A tryptophan on a helix of the target, a ChrB C-terminal domain-containing protein from Actinomycetes, lies where both chains of an antibody Fv meet it, with an acid-rich loop nearby. All structures and outcomes here are computed, so each verdict comes from a prediction of the interface and none from an experiment.

Target: MRWATRAGVHIDRAACAWLIRRFLDPDAEFVFVSDAAEVPADSTPFDMRGVELGHHGGDCSFETILRRHELTDPVLWRIAEIVHEADLDDERFDAPEAPGLDVVLRGLSMTGDDEHTLTISGPVFDGLYEFHRRRLLLGREPA

Starting Fv: VH: QVQLQQSRAELARPGASVKMSCKASGYTFTSKIMQWVKQRPGQALEWIGYINIKKGDTKNNQKFKDKATLTADKSSSTAYMQLSSLTSDDSAVYYCARGYYSFDYWGQGTTLTVSS VL: DIVLTQSPAILSVTPGDSVSLSCRASQSIIPLLHWYQQRSHESPRLLITYAALLESGIPSRFSGNGSGTDFTLNINSVETEDFGMYFCQQSEDDTKTFGGGTKLEIK

Numbering is sequential along each chain. Binder residues are marked heavy-chain or light-chain, and unmarked residues are the target's. Each mutant is made from, and compared with, the best design so far, called the template.

Do heavy-chain Ile33Val and light-chain Thr49Gln and Leu53Ile disrupt association with the target? The original isoleucine rests on Arg92, the threonine hydrogen-bonds to Arg78, and the leucine lies against Pro74, Arg78 and Leu136.

Yes, predicted association is disrupted. The valine keeps Arg92, but both light-chain replacements lose Arg78, and the glutamine only grazes Glu81. Salt bridges from heavy-chain Lys55 to Asp89 and light-chain Glu55 to Arg78 also disappear. Releasing Arg78 may contribute, though no mutation can be singled out.

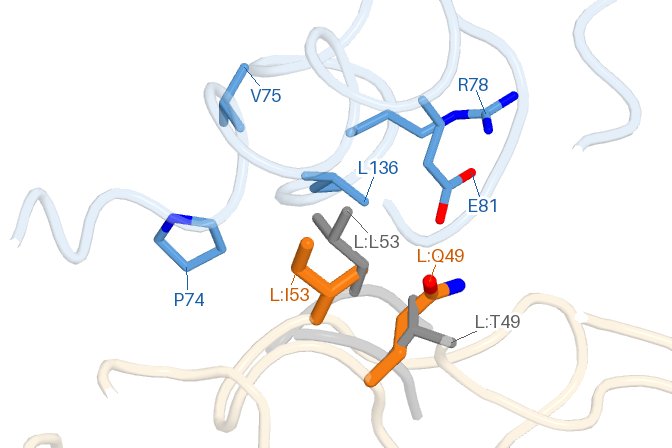
Light-chain Leu53Ile and Thr49Gln near Pro74, Arg78, Glu81 and Leu136, with old side chains gray, new ones orange and target residues blue. Dashes in these pictures mark polar contacts in a single prediction; only those that persist from model to model count as bonds in the text.

Is binding impaired by heavy-chain Thr30Tyr, where the threonine just brushes Glu91?

No, predicted binding is about the same, and the template stays. The tyrosine also only brushes Glu91, suggesting a position too peripheral for extra bulk to matter. Elsewhere, Asp89 switches its salt bridge from heavy-chain Lys55 to heavy-chain Lys54.

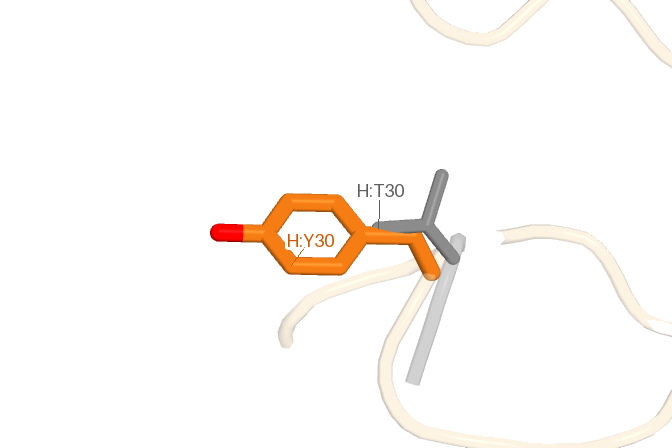
Heavy-chain Thr30Tyr, with no target residue close enough to draw.

Any binding penalty from heavy-chain Lys32Tyr and Tyr101Trp? The lysine leans on Asp94, while the original tyrosine hydrogen-bonds to Glu63 and Arg67 and sits against Trp77 and Phe93.

Yes, a penalty is predicted. The new tyrosine hydrogen-bonds to Asp94, and Asp89 makes the same switch of lysines. The tryptophan extends its contacts to Ala80 and Glu81 but forms neither of the old hydrogen bonds. Their loss may outweigh the added surface, although either mutation could be responsible.

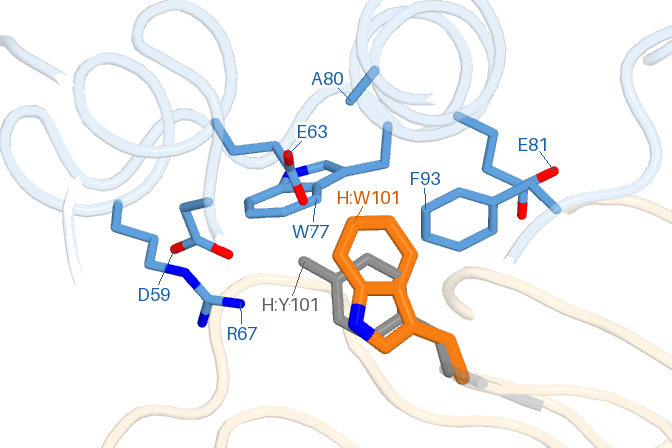
Heavy-chain Tyr101Trp among Glu63, Arg67, Trp77, Ala80, Glu81 and Phe93.

What verdict describes the binding consequence of light-chain Ser91Asp, at a serine with no lasting target contact?

Decline, and the predicted decline is large. The mutant cannot be placed reliably on the target, so contacts offer no explanation. Perhaps a carboxylate is poorly accommodated within this binder loop.

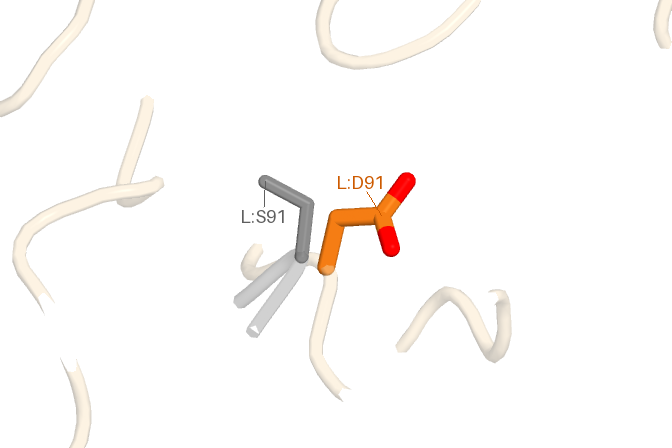
Light-chain Ser91Asp, with no target residue within drawing range.

Does heavy-chain Lys32Arg, replacing the lysine that touches Asp94, damage the interface?

No, it is expected to benefit binding, and this mutant becomes the template. The arginine keeps Asp94, reaches Phe93 and hydrogen-bonds to the backbone of Arg92. Its broad guanidinium group probably engages this loop more fully than lysine's amine while retaining the positive charge.

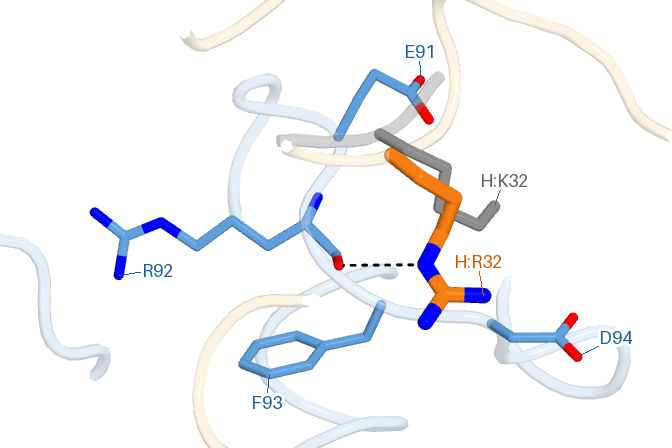
Heavy-chain Lys32Arg beside Glu91, Arg92, Phe93 and Asp94.

What do light-chain Leu32Trp and Leu53Trp do to the strength of the complex? The first leucine touches Trp77, and the second Pro74 and Leu136.

They are predicted to weaken it greatly. No dependable binding arrangement emerges. Indole rings may be too bulky for one or both of the spaces that leucine fills.

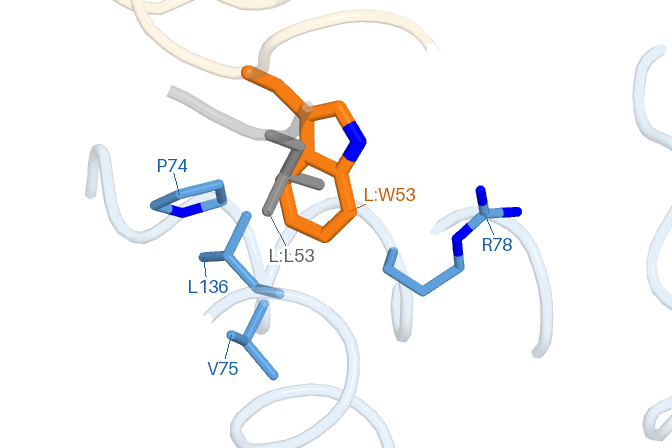
Light-chain Leu53Trp near Pro74, Val75, Arg78 and Leu136.

Does heavy-chain Ile33Tyr, at the isoleucine resting on Arg92, disrupt association?

No, modelled association is essentially unaffected, and the template is kept. The tyrosine hydrogen-bonds to Arg92 and also touches Glu91, while heavy-chain Lys55 leaves Asp90. The gains and the loss may cancel.

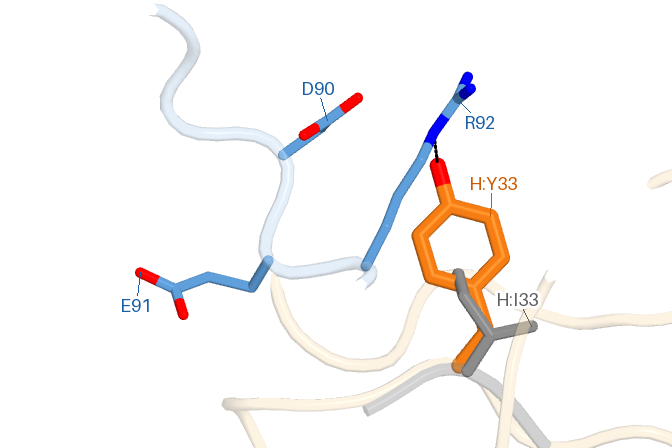
Heavy-chain Ile33Tyr beside Asp90, Glu91 and Arg92.

Is binding impaired by heavy-chain Tyr101Phe with light-chain Tyr50His and Leu53Val? The heavy-chain tyrosine bonds to Glu63 and Arg67 while touching Trp77 and Phe93. The light-chain tyrosine covers Pro74 and Trp77 and hydrogen-bonds to Glu81, and the leucine meets Pro74 and Leu136.

Yes, predicted binding is severely impaired, leaving no trustworthy contacts to read. Phenylalanine lacks the hydroxyl for those heavy-chain hydrogen bonds, and both light-chain replacements are smaller, so polar and nonpolar losses may add up.

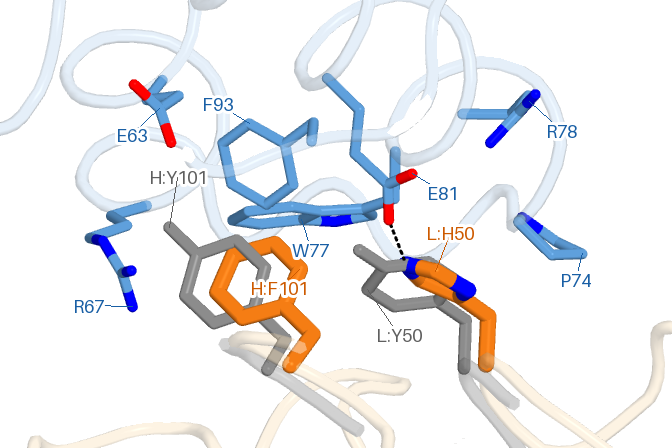
Heavy-chain Tyr101Phe and light-chain Tyr50His amid Glu63, Arg67, Pro74, Trp77, Glu81 and Phe93.

Any binding penalty from heavy-chain Ile33Pro and Lys55Leu with light-chain Glu92Tyr? The isoleucine touches Arg92, the lysine touches Asp90, and the glutamate's backbone hydrogen-bonds to Arg67.

None; a bonus is predicted, and all three mutations join the template. Each new residue makes the same contact as its predecessor, so the contacts do not explain the gain. Proline might stiffen its loop, but the credit belongs to the set.

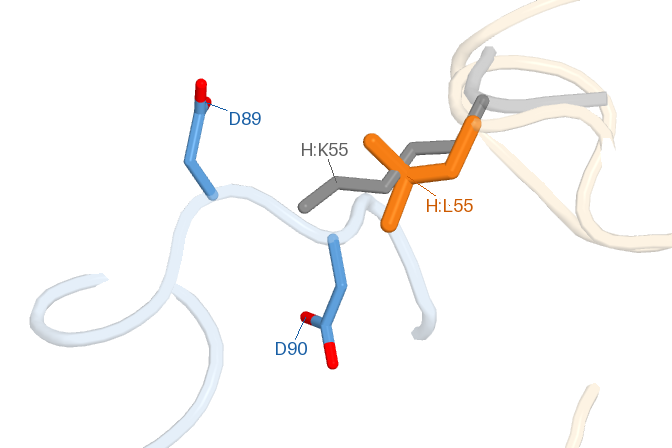
Heavy-chain Lys55Leu next to Asp89 and Asp90.

What follows from light-chain Ile30Glu and Pro31Asp? The isoleucine nestles against Arg67, Glu70 and Trp77, and the proline against Thr72 and Trp77.

Decline, a steep one in computed binding. The complex is too uncertain to assign contacts. Carboxylates probably make poor cover for Trp77 and may be repelled by Glu70.

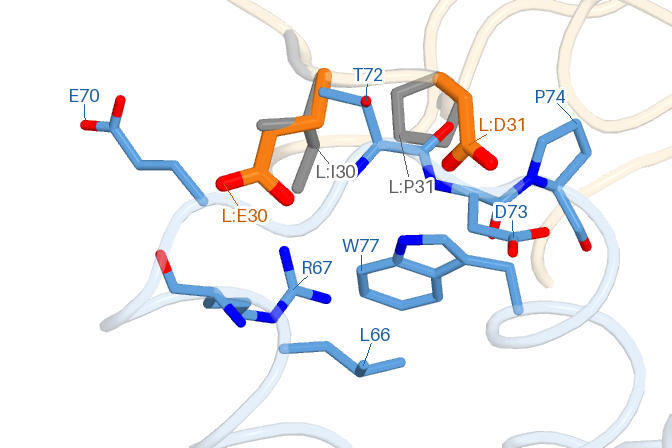
Light-chain Ile30Glu and Pro31Asp laid onto the template's pose, near Arg67, Glu70, Thr72, Asp73 and Trp77.

Would heavy-chain Arg32Lys, Pro33Ala and Tyr100Thr damage the interface? The arginine now touches Phe93 and forms a salt bridge with Asp94, the proline rests on Arg92, and the tyrosine lies along Arg92 and Phe93, hydrogen-bonding to the former.

Yes, binding is expected to suffer badly. The lysine keeps its neighbours but lacks the salt bridge, and the alanine scarcely reaches Arg92. The threonine still touches Arg92 and Phe93, with a hydrogen bond to the Arg92 backbone. Undoing the earlier arginine gain probably contributes, and the smaller side chains may loosen the hold further.

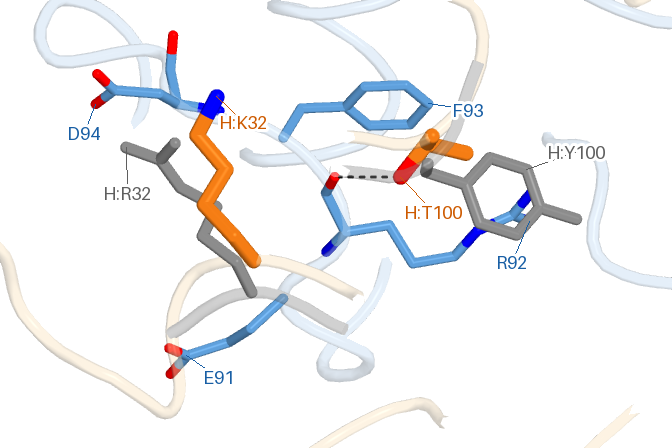
Heavy-chain Arg32Lys and Tyr100Thr along Glu91, Arg92, Phe93 and Asp94.

What do heavy-chain Arg32Ser and Tyr101Leu do to the strength of the complex? The arginine holds Phe93 and Asp94, and the tyrosine engages Glu63, Arg67, Trp77 and Phe93.

They weaken it in the prediction. The serine merely skims Glu91, and the leucine retains only Phe93. Both positions give up reach and polar bonds, so either could account for the drop.

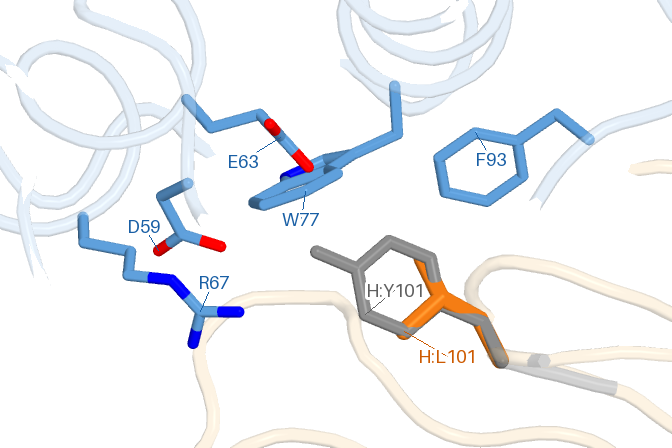
Heavy-chain Tyr101Leu with Asp59, Glu63, Arg67, Trp77 and Phe93.

Do light-chain Ile30Asn and Glu55Gln disrupt association? The isoleucine touches Arg67, Glu70 and Trp77, while the glutamate has no persistent partner in this template.

Yes, computed association is disrupted. The asparagine touches only Thr72, which light-chain Ser67 no longer reaches, and the glutamine stays unengaged. Lost nonpolar cover on Trp77 is a plausible cause, consistent with the earlier acidic mutant, though it is not tested alone.

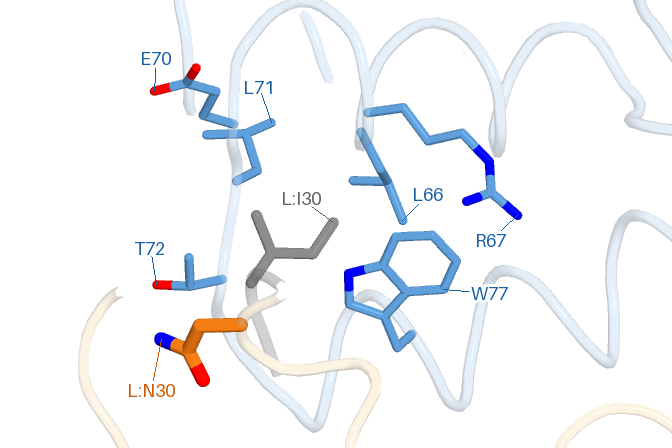
Light-chain Ile30Asn near Arg67, Glu70, Thr72 and Trp77.

Is binding impaired by heavy-chain Tyr101Arg with light-chain Glu55Gln? The tyrosine hydrogen-bonds to Glu63 and Arg67 and lies against Trp77 and Phe93, whereas the glutamate makes no stable contact.

Not at all; predicted binding is enhanced, and both mutations enter the template. The arginine still meets Trp77 and Phe93 and forms salt bridges with Asp59 and Glu63. These plausibly outweigh its closeness to the positive Arg67 and a new like-charge approach between heavy-chain Asp104 and the target's Asp94. The glutamine finds no partner, but its share is not isolated.

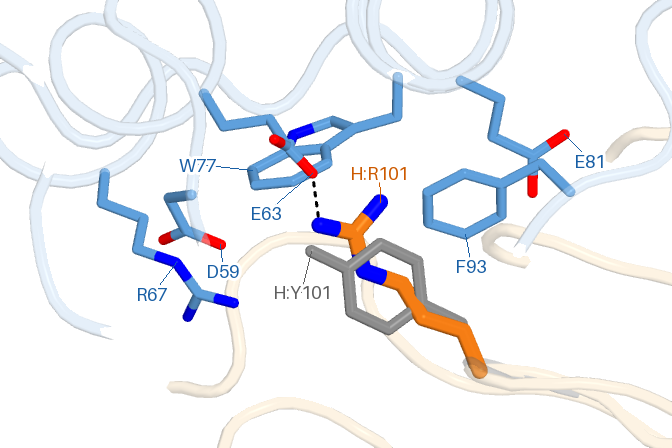
Heavy-chain Tyr101Arg among Asp59, Glu63, Arg67, Trp77 and Phe93.

The best design overall carries heavy-chain Lys32Arg, Ile33Pro, Lys55Leu and Tyr101Arg with light-chain Glu55Gln and Glu92Tyr. Its interface is modelled with confidence, and it is predicted to bind far better than the starting Fv.

Final Fv: VH: QVQLQQSRAELARPGASVKMSCKASGYTFTSRPMQWVKQRPGQALEWIGYINIKLGDTKNNQKFKDKATLTADKSSSTAYMQLSSLTSDDSAVYYCARGYRSFDYWGQGTTLTVSS VL: DIVLTQSPAILSVTPGDSVSLSCRASQSIIPLLHWYQQRSHESPRLLITYAALLQSGIPSRFSGNGSGTDFTLNINSVETEDFGMYFCQQSYDDTKTFGGGTKLEIK

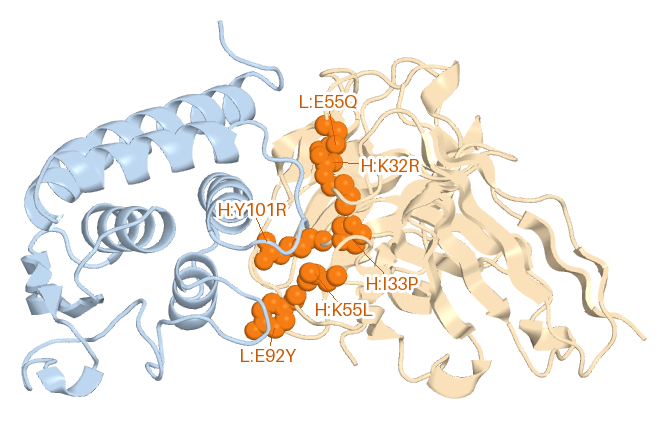
The whole final complex, with the target pale blue, the binder pale orange and side chains that differ from the start as orange spheres.

What, then, does this target want from a binder?

The predictions favor long, positive side chains where its acids adjoin aromatic rings. The clearest case is arginine at heavy-chain position 32, facing Phe93 and Asp94. Heavy-chain position 101 appears to need both contact with Trp77 and a polar bond to Glu63, which arginine and tyrosine supply and the tryptophan and leucine mutants do not. Heavy-chain Tyr100 is worth keeping against Arg92, while heavy-chain position 33 accommodates isoleucine, tyrosine or proline.

Around Trp77 and Pro74, the predictions favor the moderate-sized nonpolar residues light-chain Ile30, Pro31, Leu32 and Leu53, with light-chain Tyr50 bonding to Glu81, although this evidence comes from combined mutations. They disfavor making that patch acidic, polar or much bulkier, shrinking the side chains along Arg92 and Phe93, and placing aspartate at light-chain position 91.